# Shaping a nanobody against a DUF1579 domain-containing protein

The surface this binder covers is built mostly of β-strands, with aromatic and aliphatic side chains among polar and charged ones, and some adjoining loops. It belongs to the target, a DUF1579 domain-containing protein from Pseudomonadota.

Target sequence: MKLLGFLEGRWSGTAPDGSIFYEAYDRPDAFTLRSRRYKDARFAEETDGSVVSLKNGQITSTWGKYVWRATGVSDGFASFEPVNAPSAFAWRRIDADTVEVTQKWTDEKGLVQSYALELRRVR

Starting nanobody (VHH, 121 residues): QVQLQESGGGLVQAGGSLRLSCAASGRLFEFYTMGWYRQAPGKERELVATISDDGSTNYADSVRGRFTIARDNAKNTVYLQMNSLNPEDTAVYYCNARVELGLGLGTATYWGQGTQVTVSS

Structure prediction before any mutation:
């Protein structure tokens, strides 16, 4: 779980529809990375959240009904494959203030679709 | 991976009815917002109806009161009951599925190949 410490802090990003979103990541304990989504840049009104957990040697991510399992974790990188979710995703540190998030899924024709966005640290 | 297959199209007289079906392959059907779109010759594809994962529905004004969308999560199937059909309803009808990718990172959209509905006067 310490290898995920690069995600800690406050972030903003631009969703594929052009809207701006705000997230904060913290570690409530040694086995947990928690993300919380906020209404705006004041980080005061939480609207959503997700949890990454280490349990029995397995790292899982949960968002609502969706579940992923980690397939790779290294310094500044974490990748997740779906257990009960429509896509795979990954975090990659670009620098101290920038994390790239990628999503990949297979469309109805069997073709891999993907996009990436950047989380920018908010200080 | 999600694949969508429409059925139930065909030729019908004005005032008649048809029921379209869309079978979805893959897992997670109950998480999807399902929909029907249509495209008439020379026109852009337009929304007909949607049904969210919680069962909430939405209809285009042109079909409200005549068409009904429903889902059967046990069969991974969405239906469009079309009543009081008129020639202006003639189009290729496409099944559509949308799902949140999660973590505020976007949505995925899936399309069927379409089924022809022809309403004669």
């Amino acid at each position: 779980m310490k290898l995920l410490g690069f995600l800690e802090g406050r972030w903003s990003g631009t969703a594929p529809d052009g809207s701006i979103f705000y997230e904060a990541y913290d570690r409530p304990d040694a086995f947990t990375l928690r993300s919380r989504r906020y209404k705006d840049a004041r980080f005061a009104e939480e609207t959503d959240g997700s949890v990454v957990s280490l349990k029995n040697g397995q790292i899982t991510s949960t968002w609502g009904k969706y579940v992923w399992r980690a397939t790779g974790v290294s310094d500044g990188f974490a990748s997740f494959e779906p257990v009960n979710a429509p896509s795979a995703f990954a975090w990659r540190r670009i620098d101290a203030d920038t994390v790239e998030v990628t999503q990949k899924w297979t469309d109805e024709k069997g073709l891999v679709q993907s996009y990436a966005l950047e989380l920018r640290r908010v200080r | 991976q999600v694949q969508l297959q429409e059925s139930g199209g065909g030729l019908v007289q004005a005032g008649g009815s048809l029921r379209l079906s869309c079978a979805a392959s893959g897992r997670l059907f109950e998480f999807y917002t399902m929909g029907w779109y249509r495209q008439a010759p020379g026109k852009e594809r337009e929304l007909v109806a949607t049904i969210s994962d919680d069962g909430s529905t939405n209809y285009a004004d042109s079909v409200r009161g005549r068409f009904t969308i429903a889902r059967d999560n046990a069969k991974n199937t969405v239906y469009l009951q079309m009543n009081s059909l008129n020639p202006e309803d003639t189009a290729v009808y496409y099944c559509n599925a949308r799902v949140e990718l999660g973590l505020g990172l976007g949505t995925a959209t899936y399309w069927g190949q379409g089924t022809q509905v022809t309403v004669s006067s």

Numbering runs sequentially along each chain, without an antibody scheme. All structures and binding effects here are computed, not measured.

At the start, the binder's CDR1 loop lies against target Lys65, Tyr66 and Asn84 to Pro86, while its CDR3 loop reaches target Phe21, Trp63, Trp105 and their neighbours. Every substitution is made in the binder, and each design is compared with the reference, the best design so far.

## 1. Gly102Tyr

After Gly102Tyr in CDR3, does the binder hold the target more or less avidly? More avidly, by prediction. Glycine offers just a backbone hydrogen bond to target Gln103. Tyrosine keeps it and settles against target Trp68, Phe89, Trp91 and Gln103. Filling this aromatic patch probably outweighs the contacts lost by neighbouring binder residues. This design becomes the reference.

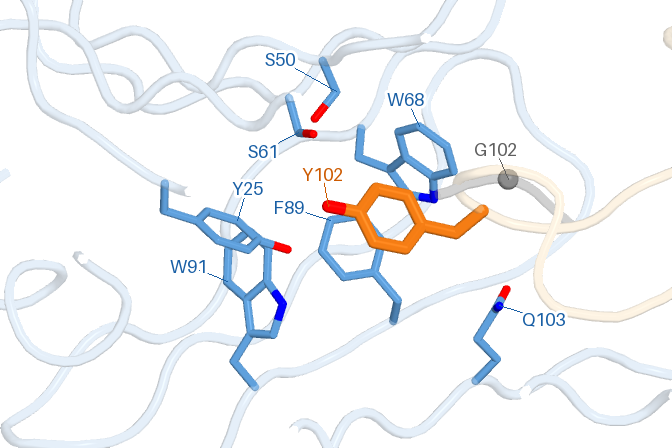
Gly102Tyr, with the old residue in gray, the new in orange, and target residues including Trp68, Phe89 and Trp91 in blue. In every panel, a dashed line is a polar contact in that particular model; the description keeps to bonds found in a majority of the models.

## 2. Leu105Trp

Would Leu105Trp in CDR3 impair recognition of the target? Yes, predicted recognition suffers. Leucine rests on target Phe21 and Leu117. Tryptophan also reaches target Val101 and hydrogen-bonds to Glu23, but loses the backbone bond to target Gln103. The bulky ring may pull the loop out of line, and leucine stays.

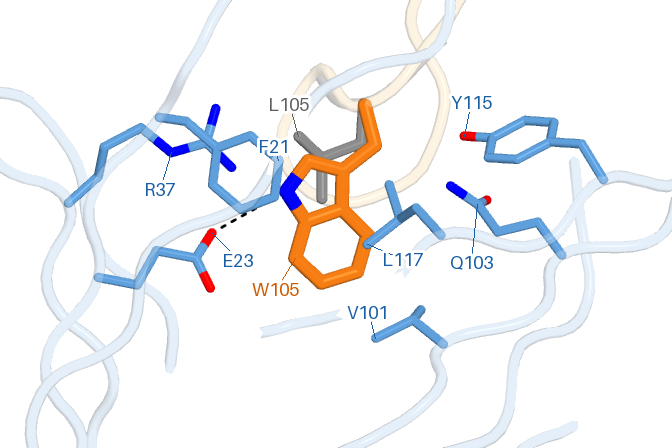
Leu105Trp beside target Phe21, Glu23 and Gln103.

## 3. Ala108Val

Is the Ala108Val design worse at binding than the reference? Yes, it is computed to be worse. At this CDR3 position, alanine and valine both touch target Trp105, so the contacts do not explain the loss. Alanine is kept.

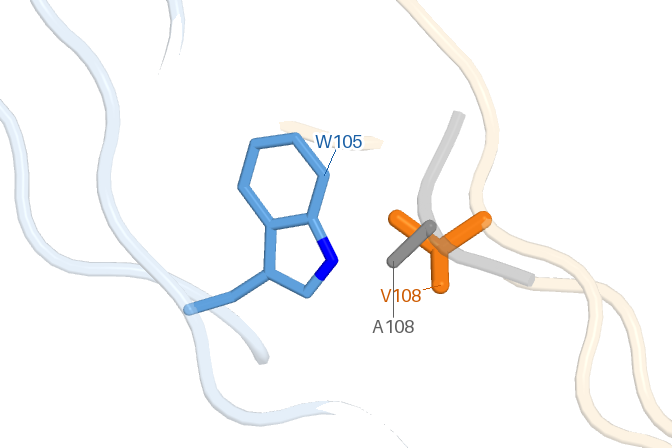
Ala108Val next to target Trp105.

## 4. Phe31Glu and Ala108Tyr

Is complex formation favoured or disfavoured by Phe31Glu with Ala108Tyr? Disfavoured, in the model. In CDR1, Phe31 lies against target Lys65 and Tyr66; glutamate forms a salt bridge with the lysine but leaves the tyrosine. In CDR3, Tyr108 keeps alanine's contact with target Trp105, reaches Asp107 and hydrogen-bonds to Glu108. Lost aromatic contact or added bulk could be responsible, but this design cannot separate them. Neither substitution is retained.

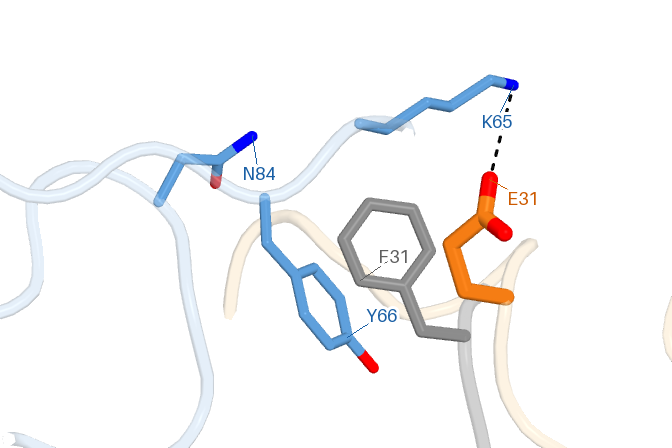
Phe31Glu with target Lys65, Tyr66 and Asn84.

## 5. Tyr102Gln

Does the Tyr102Gln design gain or lose affinity? It loses a great deal of predicted affinity. The CDR3 tyrosine nestles among target Trp68, Phe89 and Trp91, whereas with glutamine the binder cannot be placed reliably. A flexible, polar amide is presumably a poor substitute for a ring among these aromatics. Tyr102 stays.

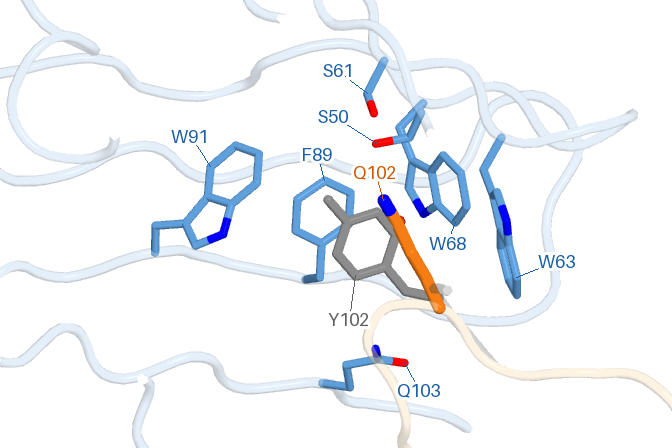
Tyr102Gln shown with target Trp68, Phe89 and Trp91.

## 6. Leu101His

With Leu101His in CDR3, is binding tightened or loosened? Greatly loosened, by the look of the prediction. Leucine fits among target Pro86, Gln103, Trp105 and Tyr115. Histidine yields no trustworthy arrangement of the complex, perhaps because its flat, polar ring suits this largely nonpolar site badly. The reference stands.

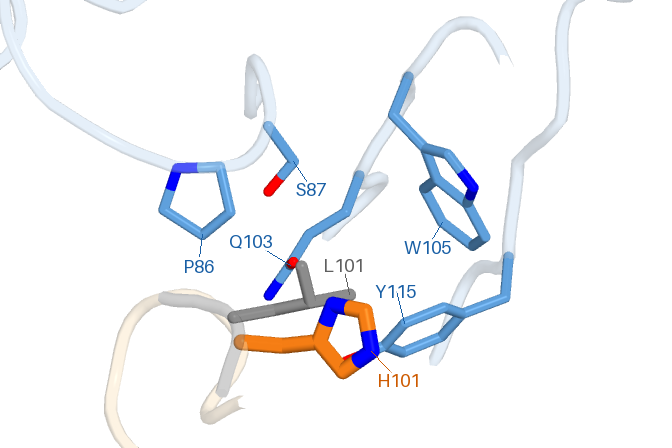
Leu101His shown with target Pro86, Trp105 and Tyr115.

## 7. Leu101Gln

After Leu101Gln, does the nanobody bind more or less avidly? Far less avidly, the computation suggests. Leucine's contacts around target Pro86 and Trp105 again give way to an uncertain complex. Glutamine is flexible and near leucine in size, so polarity looks like the problem it shares with histidine. Leucine remains.

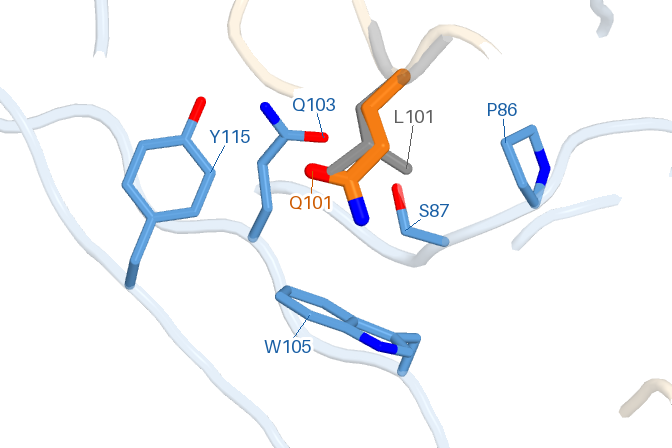
Leu101Gln shown with target Pro86, Gln103 and Trp105.

## 8. Leu103Lys

Is it true that Leu103Lys in CDR3 would impair recognition? No, recognition is predicted to improve. Leucine touches target Trp63 and makes a backbone hydrogen bond to Arg37. Lysine preserves both, adding a salt bridge with target Glu23, hydrogen bonds to Tyr25 and Ser35, and contact with Ser50. These partners for its amino group apparently offset the nearby positive charge of target Arg37. Elsewhere, binder Asp53 gains a salt bridge with target Lys65. This is the new reference.

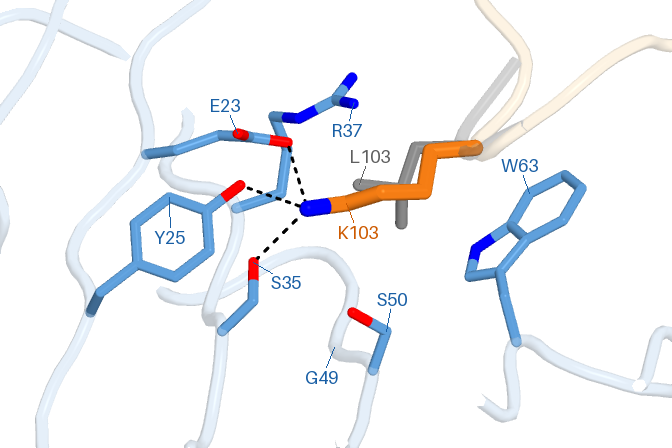
Leu103Lys among target Glu23, Tyr25, Ser35 and Arg37.

## 9. Leu105Trp

With binder Lys103 in place, is the Leu105Trp design worse at binding than the reference? No, their predicted binding is comparable. Tryptophan adds target Ala15, Glu23, Arg37 and Val101 to leucine's contacts, and this time the backbone bond to target Gln103 survives. That may explain why the earlier penalty disappears, although the extra contacts bring no advantage. Leucine is kept.

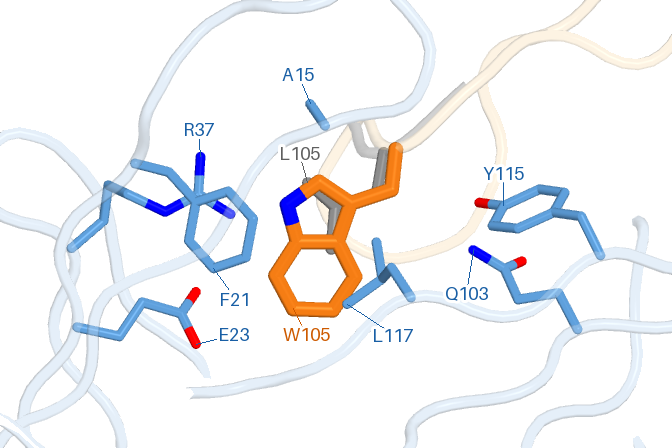
Leu105Trp with target Ala15, Phe21, Arg37 and Gln103.

## 10. Arg27Asn and Glu100Arg

Do Arg27Asn and Glu100Arg together favour or disfavour complex formation? They favour it, as modelled. In CDR1, Arg27 only grazes target Val83, and asparagine only grazes Asn84. In CDR3, Arg100 keeps glutamate's backbone bond to target Tyr66 and adds contact with Trp63, the kind of aromatic surface that suits arginine. Elsewhere, binder Gln1 gains a hydrogen bond to the backbone of target Glu108, while binder Asp53 loses its salt bridge. Neither substitution can be credited alone, and both enter the reference.

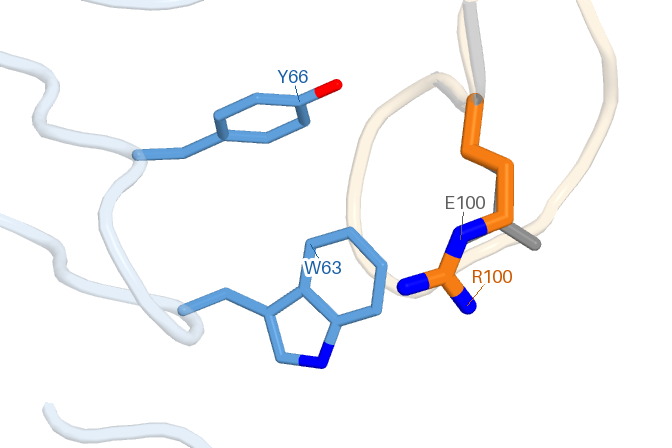
Glu100Arg beside target Trp63 and Tyr66.

## 11. Leu28Ile

Does Leu28Ile in CDR1 gain or lose affinity for the binder? Neither; computed affinity is about the same. Both isomers lie along target Asn84, Ala85 and Pro86, with some contacts gained and others lost elsewhere. This stretch seems to accept either branching pattern. The reference keeps leucine.

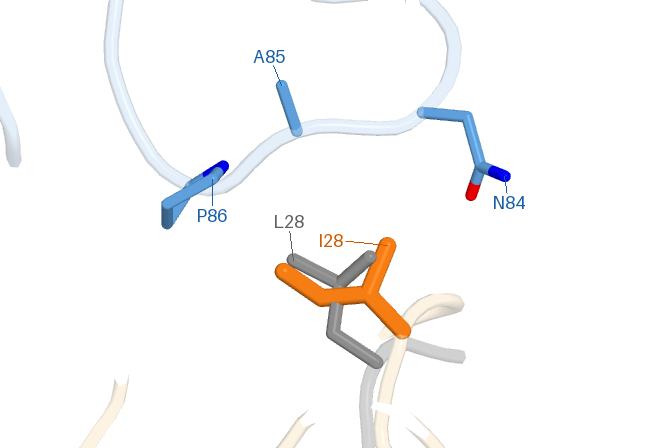
Leu28Ile against target Asn84, Ala85 and Pro86.

## 12. Arg100Ile and Tyr110Arg

With Arg100Ile and Tyr110Arg, both in CDR3, is binding tightened or loosened? Loosened, according to the model. Isoleucine preserves arginine's contact with target Trp63 and backbone bond to Tyr66. At binder position 110, tyrosine's contact with target Asp107 gives way to contact with Glu108 and a hydrogen bond to the Thr106 backbone. Binder Gln1 also loses its bond to target Glu108. Either substitution could be responsible, and both are dropped.

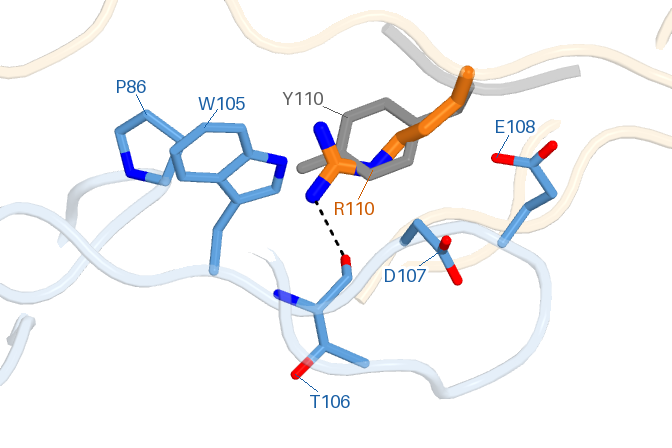
Tyr110Arg near target Thr106, Asp107 and Glu108.

## 13. Gly104Met

After Gly104Met in CDR3, is the target bound more or less avidly? Less avidly, by prediction. Glycine merely brushes target Trp63. Methionine leans on that ring, while binder Arg100 loses its own contact with it. The new side chain may displace its neighbour, or the loop may need glycine's backbone freedom. Glycine stays.

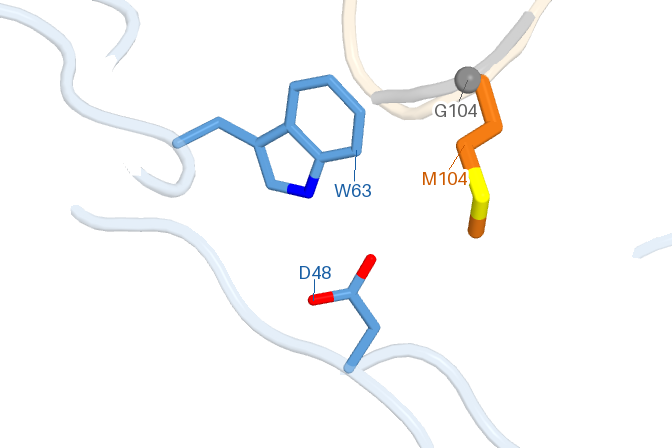
Gly104Met with target Asp48 and Trp63.

## 14. Leu101Glu

Would Leu101Glu impair recognition of the target? Yes, severely, as computed. Leucine sits against target Pro86, Gln103 and Trp105, but glutamate leaves the binder without a dependable placement. Burying a carboxylate there probably costs too much lost hydration, in line with the other polar replacements. Leucine is retained.

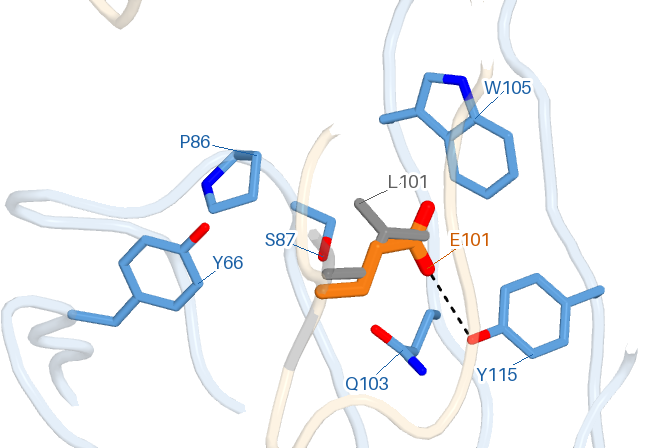
Leu101Glu shown with target Pro86, Gln103 and Trp105.

## 15. Val99Met

Does the Val99Met design bind worse than the reference? Yes, it is expected to. This CDR3 valine touches target Pro86, and methionine extends to Tyr66 as well. The added contact does not explain the decline, though ordering a longer, more flexible chain may carry a cost. Valine remains.

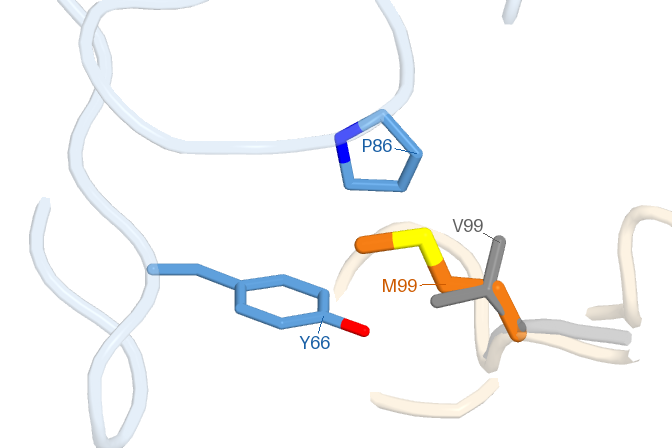
Val99Met beside target Tyr66 and Pro86.

## 16. Ala108Asn

Is complex formation favoured or disfavoured by Ala108Asn? Strongly disfavoured, in the prediction. Asparagine meets target Trp105 just as alanine does, so the contacts give no clear cause. A larger, polar group may be unwelcome where a methyl rests on the indole ring. The reference is unchanged.

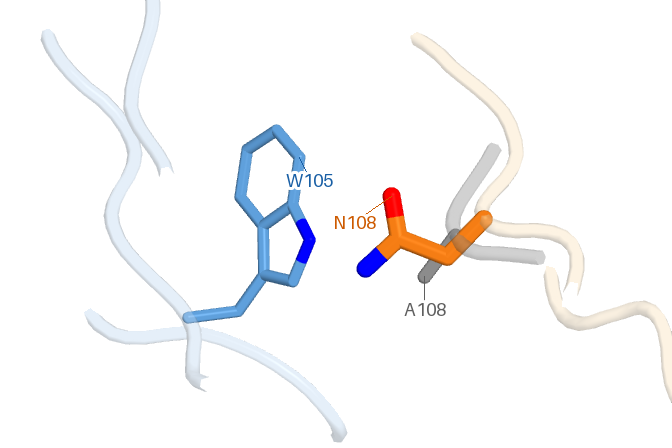
Ala108Asn next to target Trp105.

## 17. Tyr102Gly

Does the binder gain or lose affinity with Tyr102Gly, a return to the starting residue? Its modelled affinity falls sharply. Tyrosine engages target Trp68, Phe89 and Gln103, whereas glycine only skims Trp63, Tyr66 and Ser87. Binder Leu101 also loses target Gln103, and binder Lys103 its bond to target Tyr25, suggesting that the ring helps position its neighbours. Tyrosine stays.

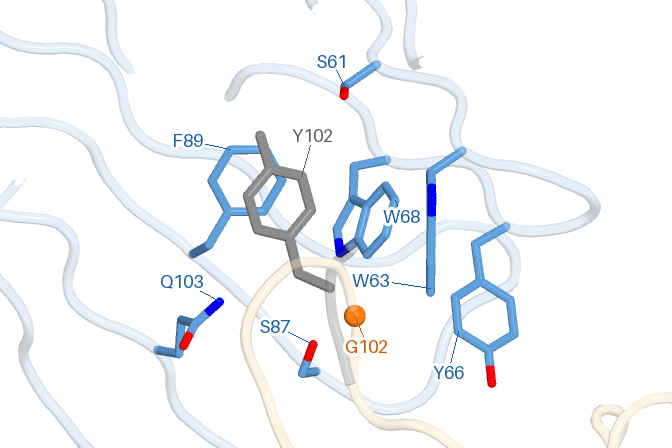
Tyr102Gly with target Trp68, Phe89 and Gln103.

## 18. Ala108Val

On the present reference, does Ala108Val tighten or loosen binding? It loosens predicted binding, as before. Both residues contact target Trp105, and binder Tyr110 even gains contact with target Glu108. The contacts leave the result unexplained, but its recurrence hints that a branched side chain fits poorly here. Alanine is kept.

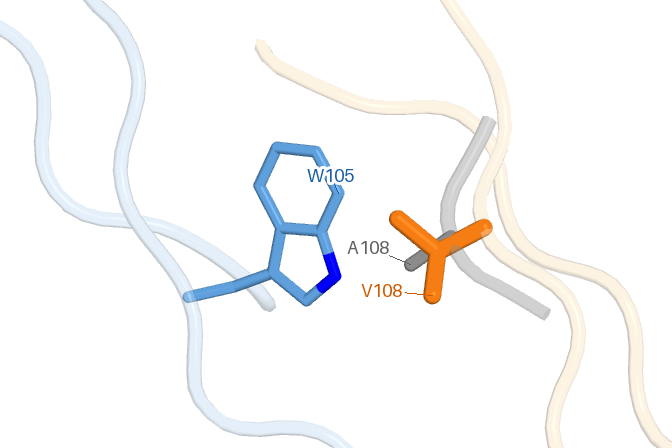
Ala108Val against target Trp105.

## The resulting binder

The best overall is design 10, which carries Arg27Asn, Glu100Arg, Gly102Tyr and Leu103Lys. It is predicted to bind far better than the starting nanobody, and its interface is modelled with confidence.

Final sequence: QVQLQESGGGLVQAGGSLRLSCAASGNLFEFYTMGWYRQAPGKERELVATISDDGSTNYADSVRGRFTIARDNAKNTVYLQMNSLNPEDTAVYYCNARVRLYKGLGTATYWGQGTQVTVSS

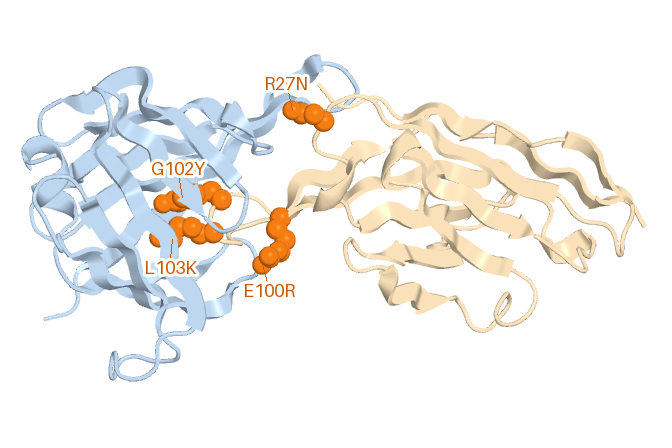
The whole final complex, with the target in pale blue, the binder in pale orange, and side chains that differ from the start as orange spheres.

## What does this target want from a binder?

The predictions favour an interface carried by CDR3, especially binder positions 101 to 103. Position 101 favours hydrophobic leucine against target Pro86 and Trp105. Position 102 favours an aromatic ring beside target Trp68 and Phe89. Position 103 favours lysine, long enough to touch target Trp63 and bring its charge to Glu23, Tyr25 and Ser35.

Around this core, they favour modest binder residues: Val99, Gly104, Ala108 and Leu105, whose backbone bonds to target Gln103 and Tyr115. Binder Arg100 is supported only together with Asn27, and the case for keeping Phe31 and Tyr110 likewise rests on paired substitutions. Binder position 28 accepts leucine or isoleucine.

Above all, the predictions argue against polar or charged residues at binder position 101, removing the ring at 102, and enlarging 108, particularly to asparagine. Extra bulk at 99, 104 or 105 adds contacts without improving predicted binding.